# Side-chain swaps in an antibody Fv against a DUF771 domain-containing protein

Target, a DUF771 domain-containing protein: MSEWWSTKDVVKRYKHDMRWLKKNILEKPEFMEILRYRMVMYAGDGGKDWTFEPVKFSEFMRNYFPEIAKGIGE

Starting Fv, with heavy (HC) and light (LC) chains each numbered sequentially: VH: QITLKESGPTLVKPTQTLTLTCTFSGFSLSPSRKGVSWIRQPPGKALEWLALIFLPYFQWNNPSLKSRLTVTKDTSKNQVVLTMTNMDPVDTATYYCARNPSGVGLHYWGQGTLVTVSS VL: DIQMTQSPSSLSTSVGDRVTITCRASQGVMKALAWYQQKPGKAPKLLIYEASKLQSGVASRFSGSGSGTDFTFTISSLQPEDVATYFCQQGGGFTETFGQGTKLEIK

Modelled complex:
Amino acid sequence: MSEWWSTKDVVKRYKHDMRWLKKNILEKPEFMEILRYRMVMYAGDGGKDWTFEPVKFSEFMRNYFPEIAKGIGE
Amino acid sequence: QITLKESGPTLVKPTQTLTLTCTFSGFSLSPSRKGVSWIRQPPGKALEWLALIFLPYFQWNNPSLKSRLTVTKDTSKNQVVLTMTNMDPVDTATYYCARNPSGVGLHYWGQGTLVTVSS
Amino acid sequence: DIQMTQSPSSLSTSVGDRVTITCRASQGVMKALAWYQQKPGKAPKLLIYEASKLQSGVASRFSGSGSGTDFTFTISSLQPEDVATYFCQQGGGFTETFGQGTKLEIK
């Protein structure tokens, strides 16, 4: 089974801490509409921890935040 | 205030392609990142989700209809367009566009348009 | 693909009675579930979103509960204007699946 990414995985992959990711991406209303319940489990929505579906969330980041996504796999 | 309105033909012959337009007021599609869903309801039957487009990059289609559905945008006219190929009498339904500004659940619905598929 | 099983399919009860409708998802959808009221010839009206949150302008006699796979919609005291068909809808996947509906009538 595919494993969803943890916050540690996302922070390492995109090289920003969760405070930055929440402020600039995850908790912006315009992005929550597609992220929440679809590809990101927000803390409090059914568990204590944030989790991220890797295939769709990485696609989201490549499309909406290409500058941050560029460094992946270096 | 956000409003949505469906427009297009009310009668389509079998095998023809249906094109329906959802026109928005109260926000701009460009550079809007708002999701729009297409839903249909055959007379007297349950609601069936057709597609979700999250502008500008994502589209998810109902898997049972995936090859028949295309959703596109026309930002100059503030419209989202549903195209459904190879129409059949079983596709007779009221077609809705709808959206949710802040979560799960479709708060804004168009009035709906009945499309009849008949020779 | 996530299937929604809604029950009962129809219900006839009296003004003032408590009404309970359930939906069960084939997979966990967290709190990504909505409830709608639909009257003949009209578009559905959103009542409950995120399983338990009351939409603005909706009467407080309507409520929802549940998380994961099992969800309940309640009308605490049925009113005549509540005669309608009710639907649940999940939004926790990449598809948005509706239940088959519950037709509510007054005896």

Nothing here is measured; all structures and effects on binding are a model's predictions.

1. The binder with HC R99->S, HC V104->L and LC E50->T is predicted to fall far short of the starting design, which remains the running best. Originally, HC R99 and LC E50 form salt bridges with target E33 and R36, respectively, while HC V104 and LC E50 rest against target Y37. The candidate cannot be placed reliably on the target. Removing both charge pairs is a plausible cause, although no swap is tested alone.

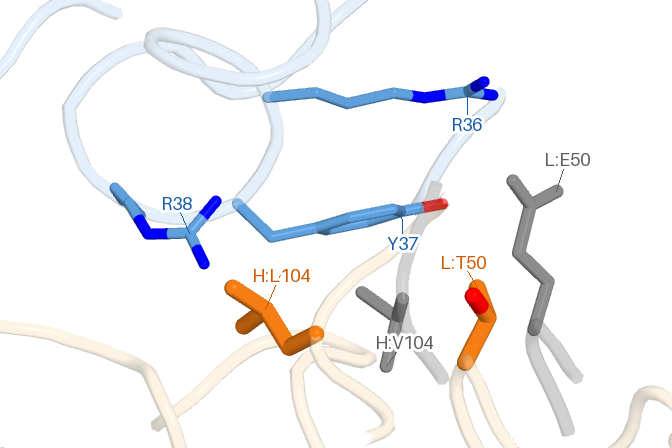
HC V104->L and LC E50->T near target R36, Y37 and R38, with old side chains gray, new ones orange and target residues blue. The close-ups each come from a single predicted structure, whose polar contacts are dashed; some don't hold up in repeat predictions, and the text doesn't count them.

2. Versus the running best, LC M30->N is predicted to bind about equally well. Asparagine lies against target Y37 and M41 just as methionine does, suggesting that these contacts do not require a long hydrophobic side chain. The swap is not kept.

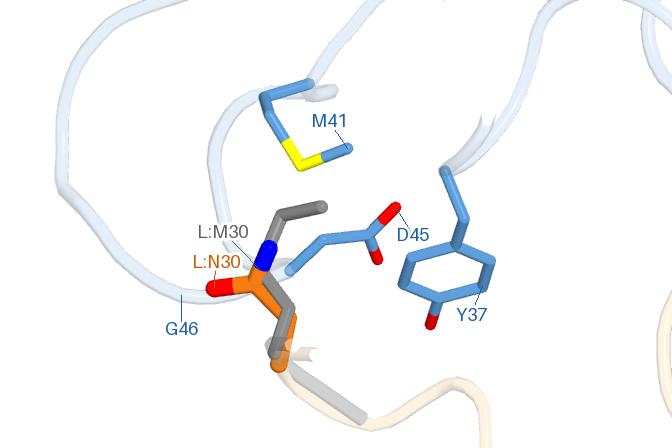
LC M30->N with target Y37, M41, D45 and G46.

3. Predicted effect on affinity of HC W60->F, HC V104->R and LC E96->D: beneficial. The smaller ring at HC 60 keeps target I34 and trades target M39 for K56. HC R104 gives up valine's contact with target Y37, while the shorter LC D96 preserves the salt bridge to target R38. Nearby, HC F58 picks up target M39, and HC F54 gains a backbone hydrogen bond to target Y64. CDR-H2 may therefore seat better, but the credit cannot be divided. All three swaps enter the running best.

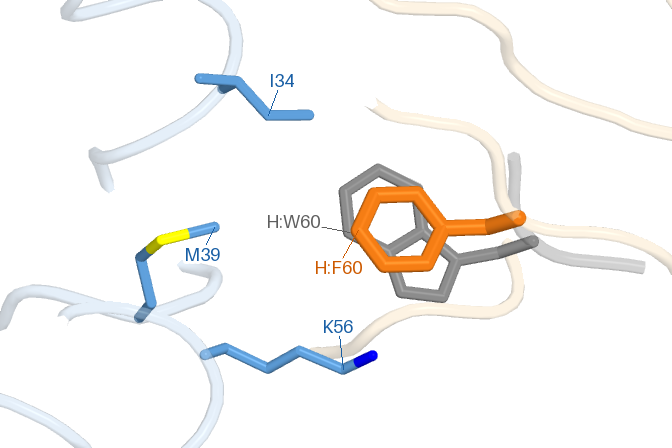
HC W60->F with target I34, M39 and K56.

4. The binder with HC F54->L is expected to underperform the running best. Leucine still touches target E33 and I34 but loses both the packing and the backbone hydrogen bond with target Y64. LC F94 also comes away from target R38. The larger, flat phenylalanine ring probably spans this patch in a way that leucine cannot, and it is retained.

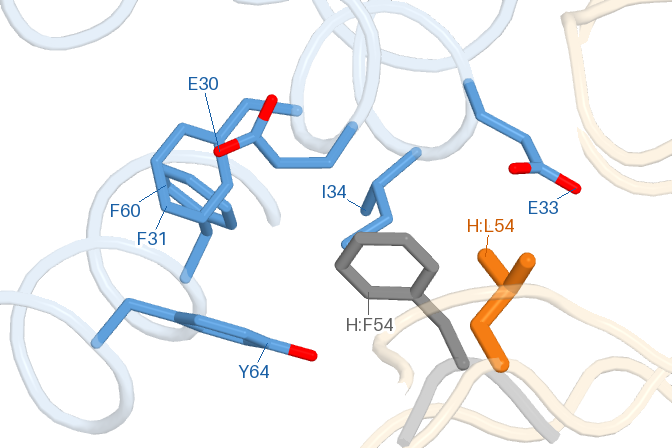
HC F54->L with target E30, F31, E33, I34, F60 and Y64.

5. Versus the running best, the candidate with HC R33->G, HC F54->L and HC N100->G is modelled to bind worse. Glycine at HC 33 forfeits a salt bridge to target E30 and packing against target F31 and Y64. HC L54 holds only target E33, which HC 100 merely grazes in either form. HC S102 gains contact with that glutamate, but HC L55, P56 and Y57 lose interactions around target N63 and Y64. The leucine is already unfavorable alone, so the glycines' share is unclear. None is kept.

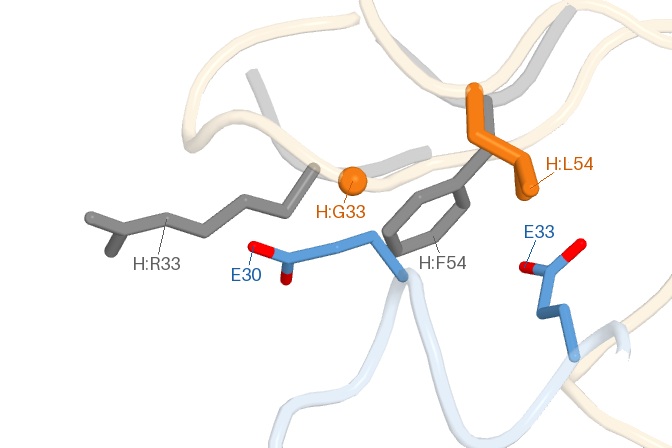
HC F54->L and HC R33->G near target E30 and E33, with the old binder superposed on the new pose.

6. Computed effect on affinity of LC M30->S: beneficial. Serine keeps the contact with target Y37, releases target M41 and forms a hydrogen bond to the backbone of target D45. Elsewhere, HC F58 loses target M39. Since asparagine, also polar, makes no such bond and brings no gain, the advantage likely lies in the placement of the short hydroxyl. The swap joins the running best.

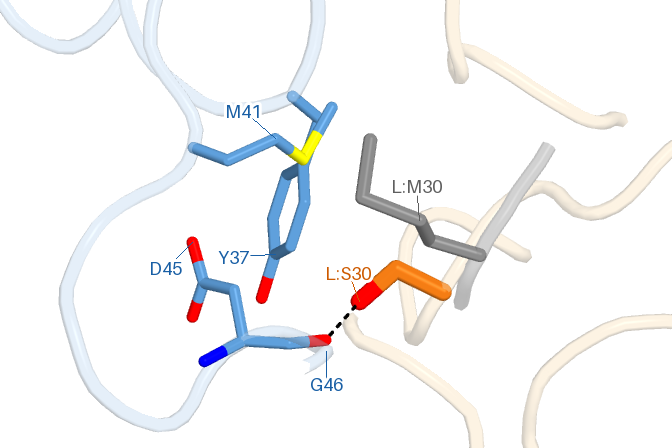
LC M30->S with target Y37, M41, D45 and G46.

7. The binder with HC F58->M, HC P101->R and LC F94->L is predicted to roughly match the running best. Methionine preserves the contacts with target E59, F60 and Y64 and adds a backbone hydrogen bond to the last. Arginine turns a glancing contact with target E33 into a salt bridge, and neighboring HC S102 gains hydrogen bonds to the target backbone. LC L94, however, keeps target K56 while losing R38 and M39. Gains and losses may cancel, and the swaps are set aside.

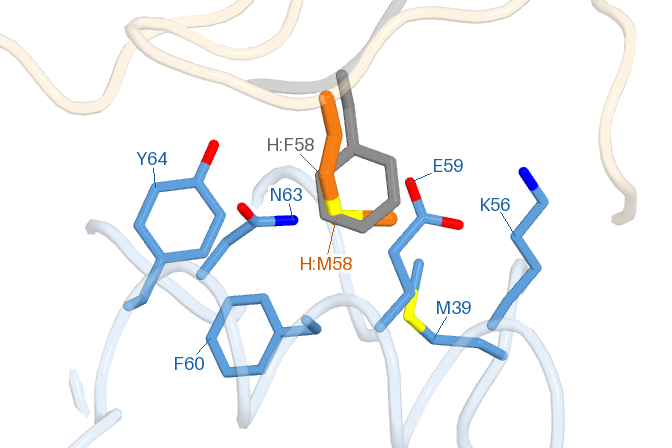
HC F58->M with target M39, K56, E59, F60, N63 and Y64.

8. Versus the running best, HC L55->P is expected to bind about as well. Both residues hydrogen-bond to target Y64 through the backbone, which may explain why the side chain matters little. Leucine stays.

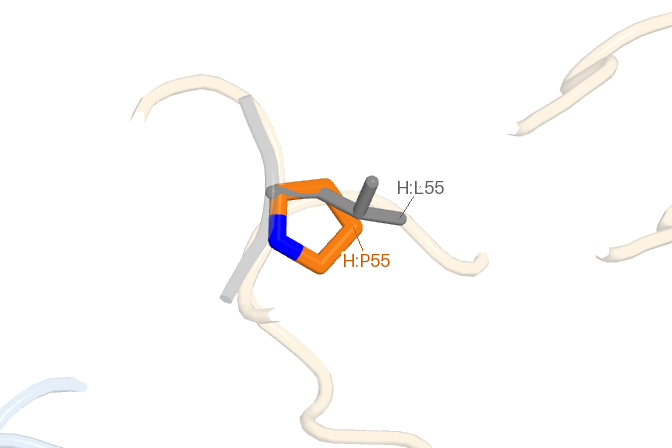
HC L55->P, with no target residue near enough to draw.

9. Effect on affinity of HC S32->P: essentially none expected. Neither residue makes lasting contact with the target, and CDR-H1 appears to tolerate the more rigid proline. The running best is unchanged.

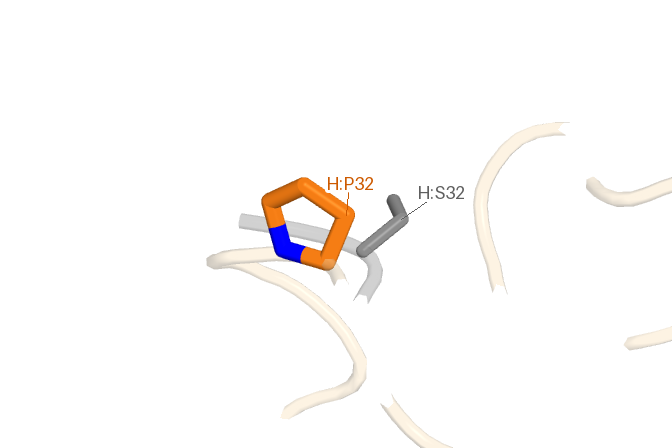
HC S32->P, with no target residue in drawing range.

10. The binder with LC G93->A is computed to be about level with the running best. The backbone hydrogen bond to target R38 survives the added methyl group. HC F58 gains target M39 as HC F60 loses target I34, possibly an even exchange. The swap is not adopted.

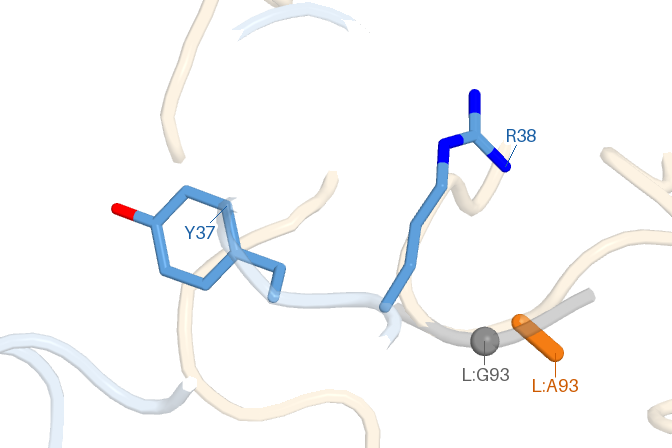
LC G93->A with target Y37 and R38.

11. Versus the running best, HC F58->R is predicted to bind far worse. Phenylalanine sits against target E59, F60 and Y64, whereas the arginine candidate has no dependable modelled position and is dropped. Methionine is tolerated here in candidate 7, alongside other swaps, so the site seems to need nonpolar bulk more than a ring. Burying a charge against the target's aromatic residues is probably costly, even with an acid nearby.

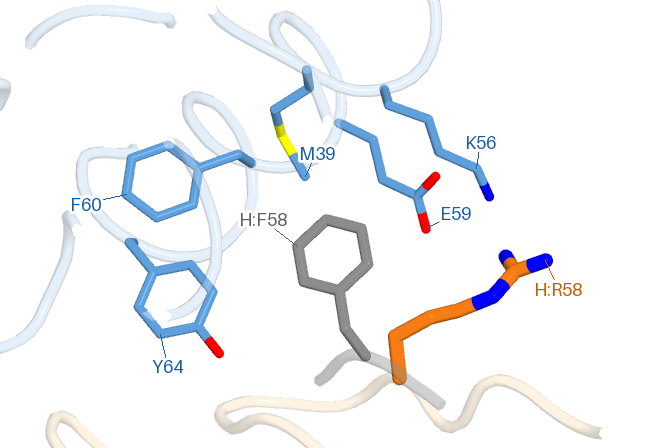
HC F58->R, superposed on the earlier design's pose, with target M39, K56, E59, F60 and Y64.

12. Modelled effect on affinity of HC R104->A, LC K31->N and LC F94->L: detrimental. Alanine reaches target Y37, whereas arginine only brushes target R36. LC N31 retains lysine's packing against target Y37 and adds a hydrogen bond, but LC S30 loses that ring. LC L94 keeps target R38 and K56 and again misses target M39. The weaker packing may outweigh the additions, though the contacts single out no swap. All are discarded.

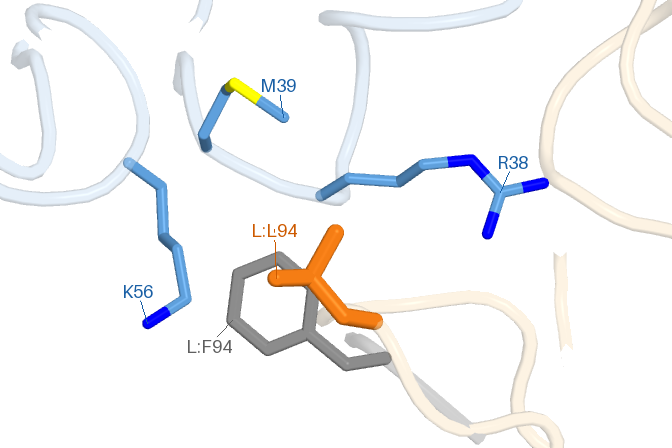
LC F94->L with target R38, M39 and K56.

13. The binder with HC Y57->D, HC F60->Y and HC R104->A is predicted to underperform the running best. Aspartate abandons tyrosine's contacts with target N63 and Y64. Target Y64 also loses packing from HC F54 and P56, and its hydrogen bond with HC L55 gives way to simple contact. HC Y60 leaves target I34 for K56 and a hydrogen bond to target E59, HC F58 gains target I34 and M39, and HC A104 has no stable partner. The gains apparently cannot offset the loosening around target Y64, and the candidate is not kept.

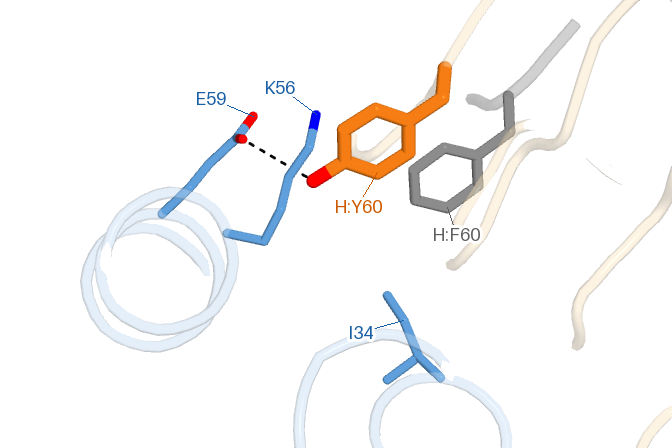
HC F60->Y with target I34, K56 and E59.

14. Versus the running best, the candidate with HC G35->L, HC Q59->K and HC S102->G is predicted to bind better. Leucine keeps the backbone hydrogen bond to target E33 and adds side-chain packing against target E33 and I34. HC G102 makes a backbone hydrogen bond to target E33, which serine only skims, while HC 59 has no steady partner before or after. HC F54 shifts from target E33 to E30 and F31, HC F58 gains target M39, and HC F60 loses target I34. Filled space and an extra hydrogen bond plausibly act together. All three swaps are carried forward.

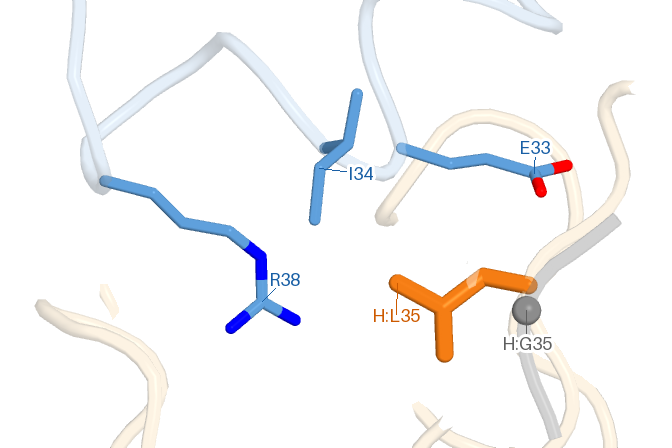
HC G35->L with target E33, I34 and R38.

15. Predicted effect on affinity of HC Y57->D, HC N100->E and LC G91->M: strongly detrimental. Aspartate again fails to hold target N63 and Y64. The backbone hydrogen bonds from HC 54, 55 and 57 to target Y64 disappear, as does packing by HC P56. HC E100 turns a marginal contact with target R38 into a salt bridge, but LC K53 now lies near the like-charged target R36. LC 91 stays peripheral. Disruption of CDR-H2 is the likeliest explanation, and the running best stands.

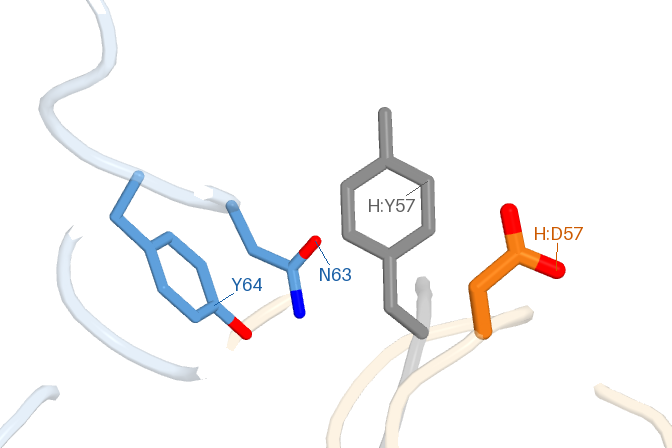
HC Y57->D with target N63 and Y64.

16. The binder with HC Y57->N, HC P101->S and LC G91->Q is expected to underperform the running best. Asparagine only grazes target E59 and N63, and the same backbone hydrogen bonds to target Y64 are lost, although HC L55 replaces HC P56 against that residue. HC 101 and LC 91 make only faint contact in either form. Because a neutral replacement also accompanies a decline, loss of the tyrosine ring probably matters apart from charge. The swaps are not kept.

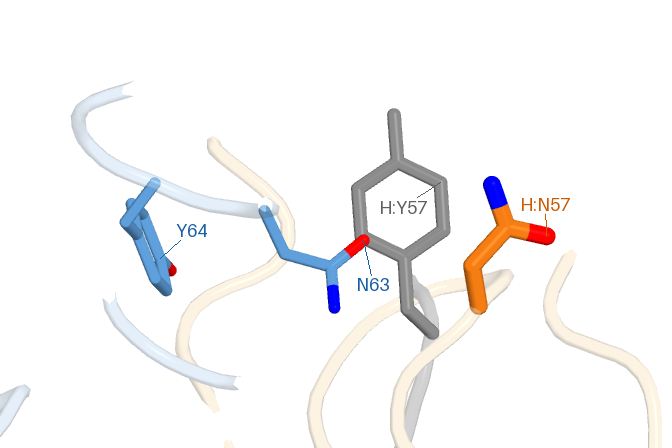
HC Y57->N with target N63 and Y64.

The best design overall is candidate 14, which carries HC G35->L, Q59->K, W60->F, S102->G and V104->R with LC M30->S and E96->D. It is predicted to bind far better than the start, and its interface is modelled with moderate confidence.

Final sequence: VH: QITLKESGPTLVKPTQTLTLTCTFSGFSLSPSRKLVSWIRQPPGKALEWLALIFLPYFKFNNPSLKSRLTVTKDTSKNQVVLTMTNMDPVDTATYYCARNPGGRGLHYWGQGTLVTVSS VL: DIQMTQSPSSLSTSVGDRVTITCRASQGVSKALAWYQQKPGKAPKLLIYEASKLQSGVASRFSGSGSGTDFTFTISSLQPEDVATYFCQQGGGFTDTFGQGTKLEIK

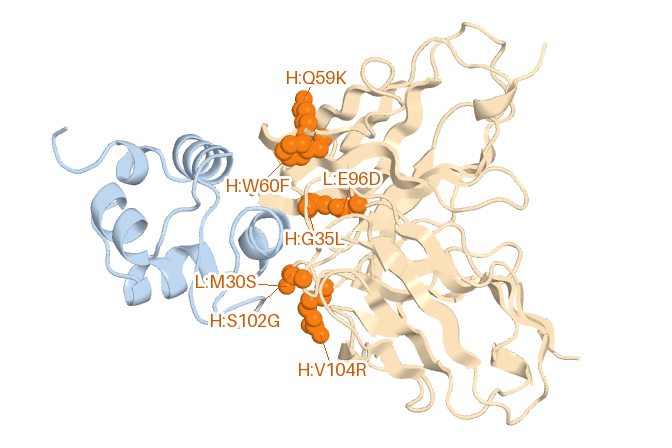
The final complex, with the target pale blue, the binder pale orange and side chains that differ from the start as orange spheres.

The predictions favor a hydrophobic CDR-H2 gathered around target Y64 and secured by backbone hydrogen bonds, with aromatic rings at HC 54 and 57 and a large nonpolar residue at HC 58. Charge pairs accompany it: HC R99 with target E33, LC E50 with target R36, and an acid at LC 96 with target R38. A small hydroxyl suits LC 30, beside target Y37 and D45. On the evidence of combined swaps, leucine at HC 35, phenylalanine at HC 60 and LC 94, arginine at HC 33 and glycine at HC 102 are also favored. The predictions argue against arginine at HC 58 and leucine at HC 54 and, less directly, against small polar residues at HC 57 or removing the HC 99 and LC 50 salt bridges together.